Student: The target is a GerMN domain-containing protein from Bacillales: MKRCLFIFAVILLTACSQEENEQNNGVTEERTLVVYESDANAEYVIPREVGYPKEMEQSAIRFIFDEVVIEPVKLLDYKLANGDTTLILNLDDGVLLVQGSAGGQMFMGALAETYFENLPYVQEIVLLHNGSSEELLDHVFIGQPITRAQSFKKQ

The starting minibinder is: PSRTMRDFVFRNARKFVAHNPGATAAEIRQFFKDLLADRGASKYFDEMSDEIDEFIADWLAENQ

In silico complex, binder last:
């Protein structure tokens, strides 16, 4: 089927070479990811565990976006640059609806802390708006890197 | 499908209807189909048909 061909590039970040599940039938082992979300007061992001479905053959990058983003923002595409140390996320117009300084911080923090937690080789995240790095928002960094030095977690 | 897959699917469906409170039954069903297809899981749309129908019916009854 044509759709199966478009999905063959799914990357599983779990220990595919070692199955800890007692079902050794060629079934991909489920894994657990750590996903960050805003606290009740939008002051920090806090971790929770989420299962990565064994039926899903797509990259963890898109799955993480699906689990983190509560706003009506779509991930148009993504790529890894600078030797896989820069994760570039291309966002649709929904990013323009992220509201307020606290909302912007929680949006960026949930994405960044989750990607940094689950992708140890990534050192910075860059958000684009319809492929543009033009700064359109005061409260969400478009084009400007979000680095590991910027912690959104409660210290 | 696994419990983990069901959790993923319905968590995202709840986000969709929260963002689209005027969604029709057809639009919600299309969301499920697209969600699964875009993630390499299109074969589970038919397998989950009864659960999807129940979600749609429950949502519309609560939000009309």
């Amino acid at each position: 089927m044509k759709r199966c061909l478009f999905i063959f590039a799914v990357i599983l970040l779990t220990a595919c070479s070692q199955e800890e599940n007692e079902q050794n039938n060629g079934v991909t082992e489920e894994r657990t990811l750590v996903v960050y979300e805003s606290d009740a007061n939008a002051e920090y992001v806090i971790p929770r565990e989420v299962g990565y479905p064994k039926e899903m053959e797509q990259s963890a990058i898109r799955f993480i976006f699906d689990e983190v983003v509560i706003e009506p923002v779509k991930l148009l595409d993504y790529k890894l640059a600078n030797g896989d140390t820069t994760l570039i996320l291309n966002l649709d117009d929904g990013v323009l609806l992220v509201q307020g300084s606290a909302g912007g911080q929680m949006f960026m923090g949930a994405l960044a802390e989750t990607y940094f937690e689950n992708l140890p080789y990534v050192q910075e995240i860059v958000l684009l708006h319809n492929g543009s790095s033009e700064e359109l928002l005061d409260h969400v960094f478009i084009g400007q890197p979000i680095t590991r030095a910027q912690s959104f977690k409660k210290q | 499908p696994s419990r983990t897959m069901r959790d993923f699917v319905f968590r995202n469906a709840r986000k969709f209807v929260a963002h689209n409170p005027g969604a029709t039954a057809a639009e919600i069903r299309q969301f499920f189909k697209d969600l699964l297809a875009d993630r390499g899981a299109s074969k589970y749309f038919d397998e989950m048909s009864d659960e999807i129908d129940e979600f749609i019916a429950d949502w519309l009854a609560e939000n009309q």

All structures and outcomes here come from computation, not from experiment. What does Thr4Glu do in the binder?

Tutor: Predicted affinity stays about the same, so the starting design remains the running best. In the binder's first helix, glutamate still rests against target Gly51 and Pro53 but loses threonine's hydrogen bond to target Glu30, suggesting that bond is dispensable.

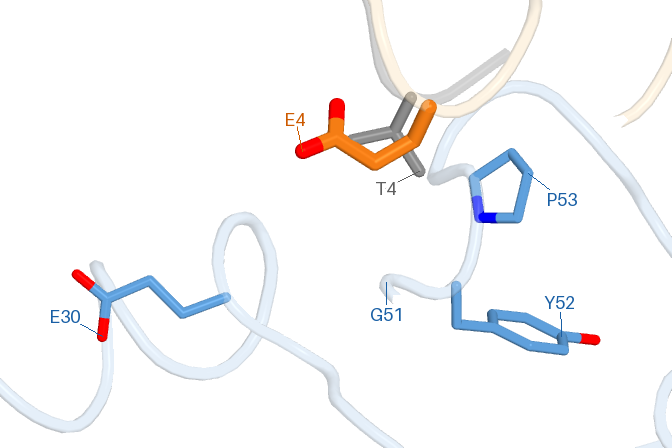
Thr4Glu, with the old side chain gray, the new one orange, and target Glu30, Gly51 and Pro53 blue. Throughout, dashed lines are the polar contacts of just the one model drawn; some don't hold up in repeat predictions, and the text doesn't count them.

Student: What about Ser2Asp?

Tutor: Predicted binding is weaker. This loop serine hydrogen-bonds to target Glu30 and Glu55, whereas the mutant cannot be placed reliably on the target. Aspartate probably suits those acidic neighbours poorly.

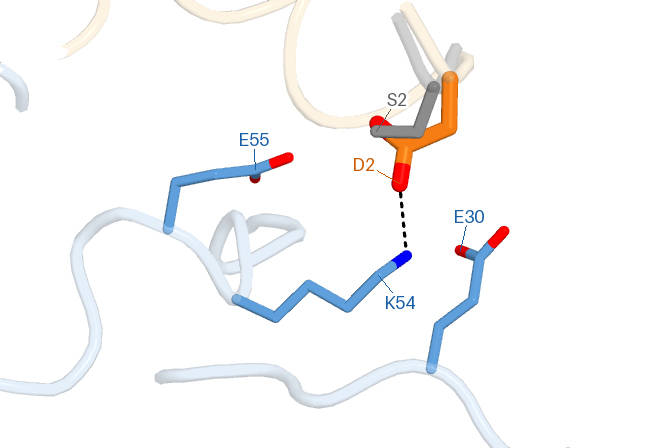
Ser2Asp beside target Glu30, Lys54 and Glu55.

Student: And Met5Phe?

Tutor: Predicted affinity rises sharply, and this becomes the running best. Phenylalanine lies against the same target loop residues as methionine: Pro53, Glu55 and Met56. Its flat, rigid ring may cover that patch more snugly than a flexible chain.

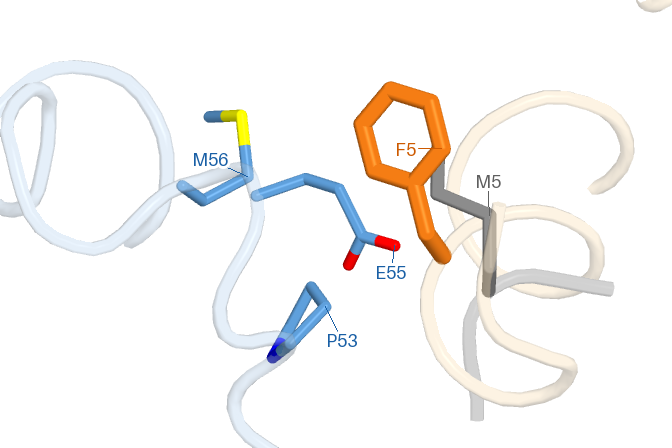
Met5Phe with target Pro53, Glu55 and Met56.

Student: With Phe5 carried forward, how does Thr4Trp fare?

Tutor: It is expected to hurt badly. Tryptophan keeps threonine's contacts with target Gly51 and Pro53 and also reaches target Arg31 and Thr32. Touching more need not mean fitting better, and the bulky ring may be hard to accommodate.

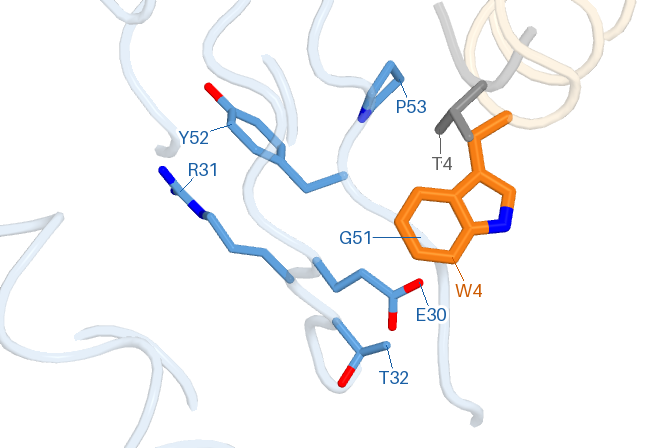
Thr4Trp among target Arg31, Thr32, Gly51 and Pro53.

Student: What happens with Arg39His, in the binder's second helix?

Tutor: Predicted affinity falls steeply. Arginine forms a salt bridge with target Asp66 and leans on target Met56 and Arg62. In this mutant the binder sits differently, with histidine touching target Ile61 and hydrogen-bonding to target Tyr121. Arginine may therefore help set the orientation.

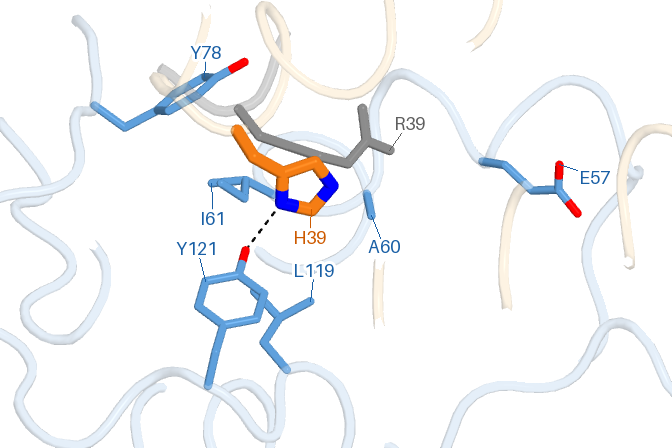
Arg39His near target Ile61 and Tyr121, with the old binder overlaid on the new pose.

Student: And Arg39Asn?

Tutor: This mutant has weaker predicted binding. Asparagine still touches target Met56, but the salt bridge to target Asp66 becomes a hydrogen bond. A neutral amide is probably a poorer partner for that carboxylate.

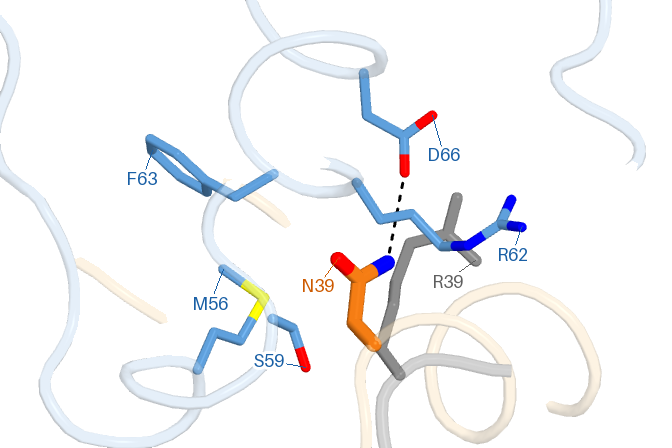
Arg39Asn with target Met56, Arg62 and Asp66.

Student: What does Arg39Lys do?

Tutor: Predicted binding is much weaker, and no dependable arrangement of the complex emerges. Lysine keeps the positive charge, so the pairing with target Asp66 seems to need arginine's reach or its broad guanidinium group too.

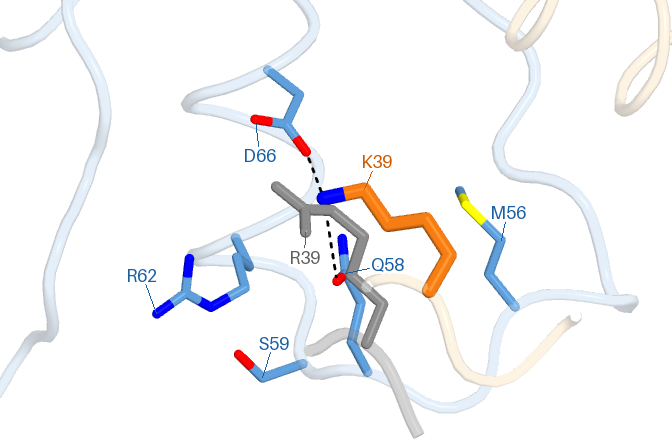
Arg39Lys near target Met56, Arg62 and Asp66.

Student: How about Thr4Met?

Tutor: Predicted affinity is essentially unchanged, so threonine stays. Methionine adds target Tyr52 to the existing contacts with Gly51 and Pro53, without evident benefit.

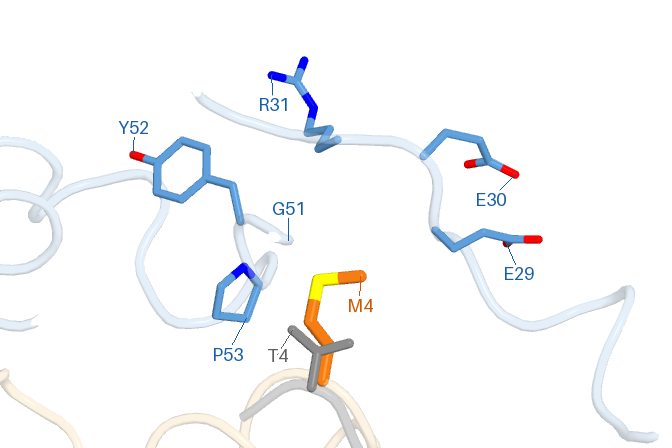
Thr4Met beside target Gly51, Tyr52 and Pro53.

Student: What comes of Phe8Met, further along the first helix?

Tutor: A large fall in predicted affinity. Phenylalanine nestles against target Met56, Phe63 and Asp66, while methionine no longer reaches Asp66. A ring's breadth may be needed to span this surface between the target's loop and helix.

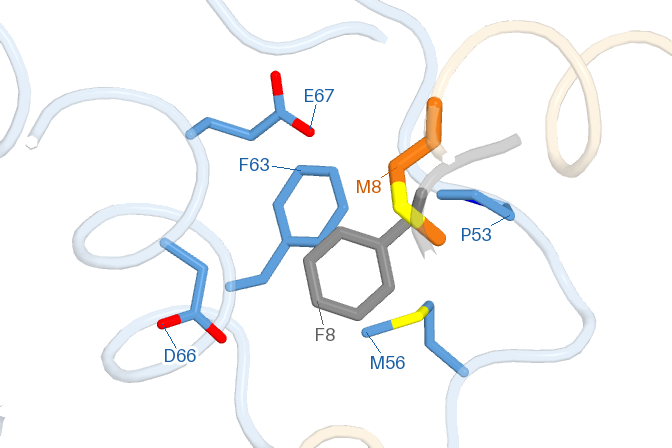
Phe8Met with target Met56, Phe63 and Asp66.

Student: And Ser2Phe?

Tutor: That change is expected to hurt greatly. Serine hydrogen-bonds to target Glu55, and with phenylalanine the binder's placement becomes uncertain. Together with Ser2Asp, this suggests a preference for a small, neutral, polar side chain.

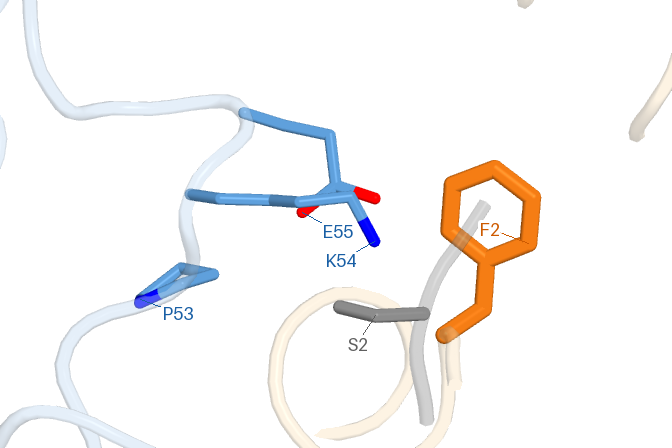
Ser2Phe, overlaid on the earlier design's pose, near target Pro53, Lys54 and Glu55.

Student: What about Thr4His?

Tutor: Predicted binding is far weaker. Histidine keeps the contacts with target Gly51 and Pro53 and adds Glu30, which does not explain the drop. As with tryptophan, an aromatic ring may fit awkwardly here.

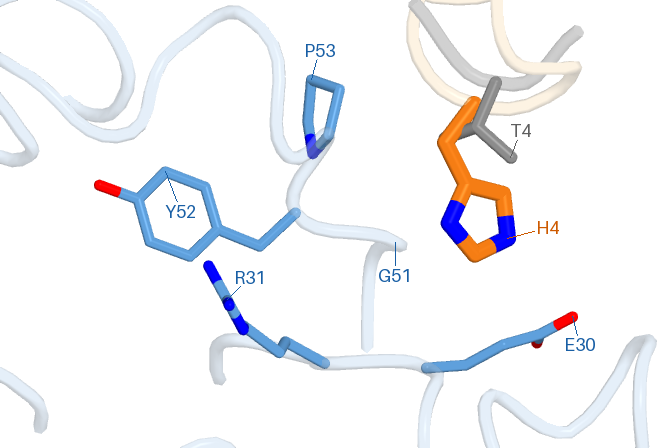
Thr4His beside target Glu30, Gly51 and Pro53.

Student: How does Phe8Tyr fare?

Tutor: Predicted binding is stronger, making this the running best. Tyrosine preserves the ring's contacts with target Met56, Phe63 and Asp66 and adds a hydrogen bond to Asp66. The hydroxyl probably helps by supplying a polar partner without sacrificing packing.

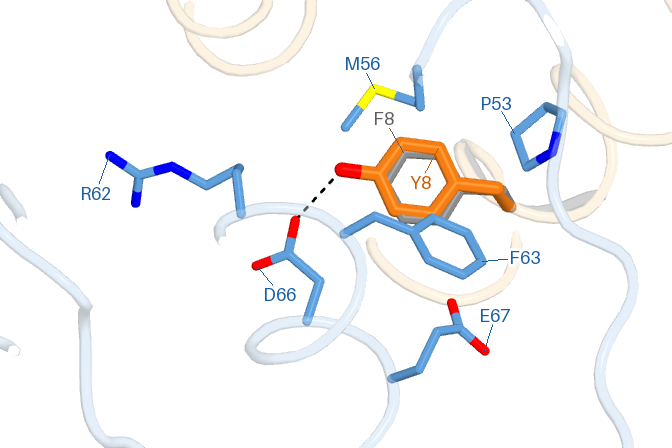
Phe8Tyr with target Met56, Phe63 and Asp66.

Student: With Phe5 and Tyr8 now in the binder, what does Phe5Val do?

Tutor: Predicted affinity falls a long way. Valine touches target Glu55 and Met56 but loses Pro53, probably because it is too short. Binder Tyr8 gains a hydrogen bond to target Gln58, which apparently does not compensate.

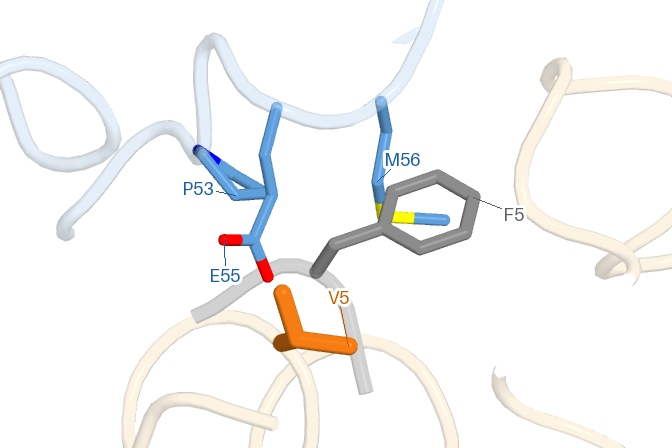
Phe5Val beside target Pro53, Glu55 and Met56.

Student: And His19Leu, at the far end of the first helix?

Tutor: It is expected to hurt. Histidine hydrogen-bonds to the backbone of target Ile70 and lies against target Glu71 and Pro72. Leucine retains only the Pro72 contact, and its inability to make that side-chain hydrogen bond is a likely cause.

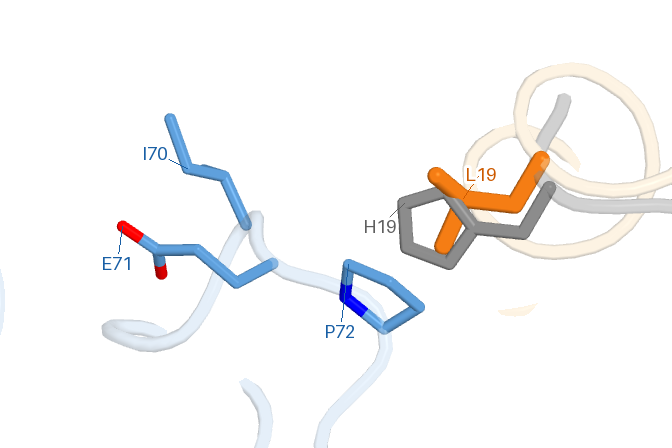
His19Leu with target Ile70, Glu71 and Pro72.

Student: What happens with Phe5Trp?

Tutor: Predicted affinity falls. Like phenylalanine, tryptophan meets target Pro53, Glu55 and Met56, but binder Tyr44 loses touch with target Glu55. The larger ring may disturb the neighbouring packing.

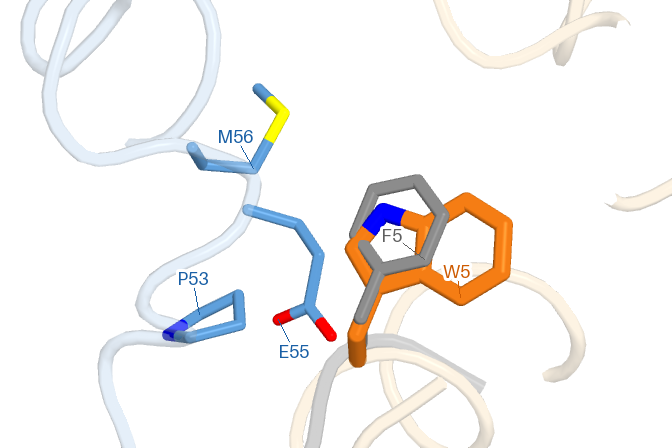
Phe5Trp near target Pro53, Glu55 and Met56.

Student: How about Thr4Asn?

Tutor: Predicted binding holds roughly steady, and the change is not kept. In the running best, threonine hydrogen-bonds to target Glu30. Asparagine gives that up while staying against target Gly51, Tyr52 and Pro53, again implying that the bond matters little.

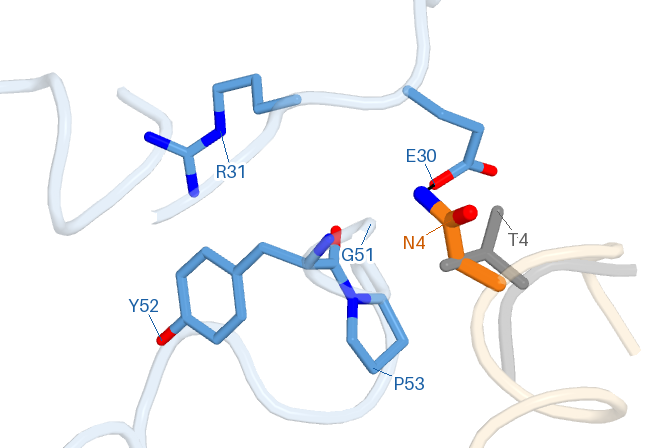
Thr4Asn among target Glu30, Gly51, Tyr52 and Pro53.

Student: What does Arg39Asn do now that the binder has Tyr8?

Tutor: Here predicted binding is much weaker. Asparagine touches only target Met56, losing arginine's contact with Arg62 and salt bridge to Asp66. This time no hydrogen bond replaces the bridge, which may explain the larger penalty.

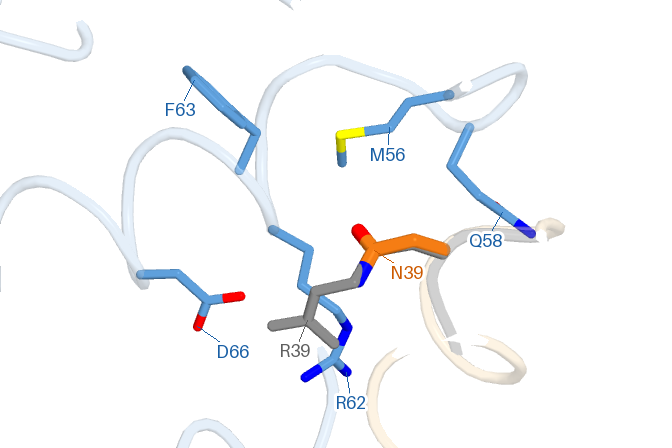
Arg39Asn near target Met56, Arg62 and Asp66, with the old binder overlaid on the new pose.

Student: What about Tyr8Arg?

Tutor: This change is expected to hurt severely. Tyrosine sits against target Met56, Phe63 and Asp66 and hydrogen-bonds to Asp66, whereas the mutant has no reliable position on the target. A flexible, charged chain probably cannot replace a ring on this partly hydrophobic surface.

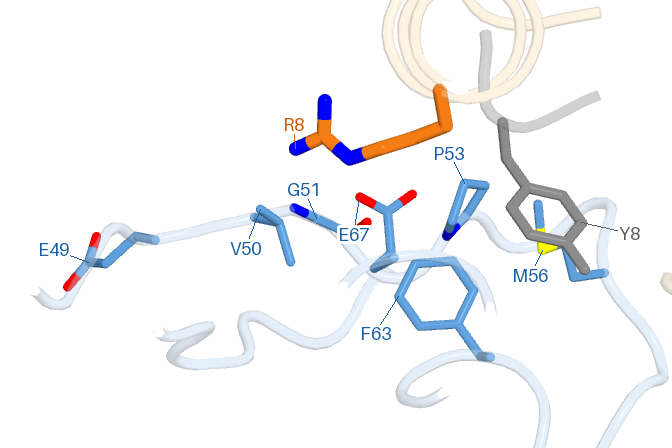
Tyr8Arg near target Pro53, Met56, Phe63 and Glu67.

Student: And Arg39Tyr?

Tutor: Predicted affinity falls sharply. Tyrosine rests on target Met56, Ser59 and Arg62 and hydrogen-bonds to target Asp66 and the backbone of target Phe63. However, the salt bridge is gone, and binder His19 loses contact with target Glu71. Neutral contacts seem a poor substitute for arginine's.

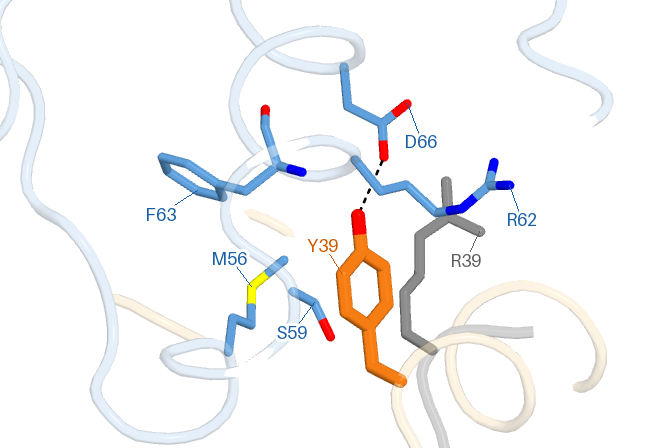
Arg39Tyr with target Met56, Ser59, Arg62, Phe63 and Asp66.

Student: Which design is best overall?

Tutor: Met5Phe+Phe8Tyr, whose predicted binding is far stronger than the starting design's. Its sequence is: PSRTFRDYVFRNARKFVAHNPGATAAEIRQFFKDLLADRGASKYFDEMSDEIDEFIADWLAENQ

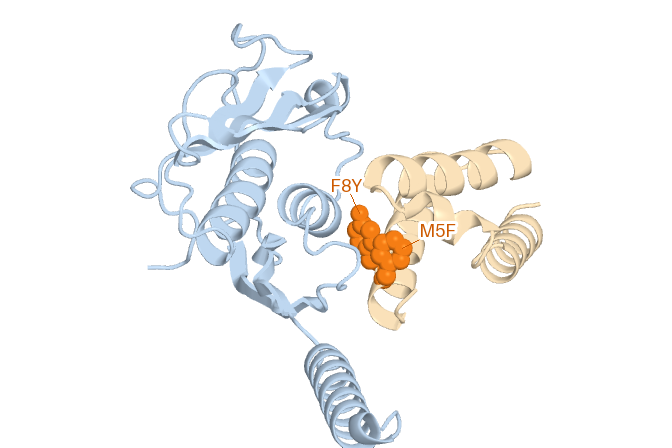
The whole final complex, with the target pale blue, the binder pale orange, and the Met5Phe+Phe8Tyr side chains as orange spheres.

Student: So what does this target want from a binder?

Tutor: The predictions favor two aromatic residues on the binder's first helix: Phe5 against target Pro53, Glu55 and Met56, and Tyr8 against target Met56 and Phe63, with a hydrogen bond to Asp66. Around them, they favor binder Ser2 hydrogen-bonding to target Glu55, binder His19 reaching the backbone of target Ile70, and binder Arg39 pairing with target Asp66.

They argue against a smaller or larger side chain at binder position 5, losing the ring at 8, an acidic or bulky residue at 2, leucine at 19, and replacing Arg39, even with lysine. Position 4 is more forgiving, accepting glutamate, methionine or asparagine without predicted gain, but the rings of histidine and tryptophan are best avoided there.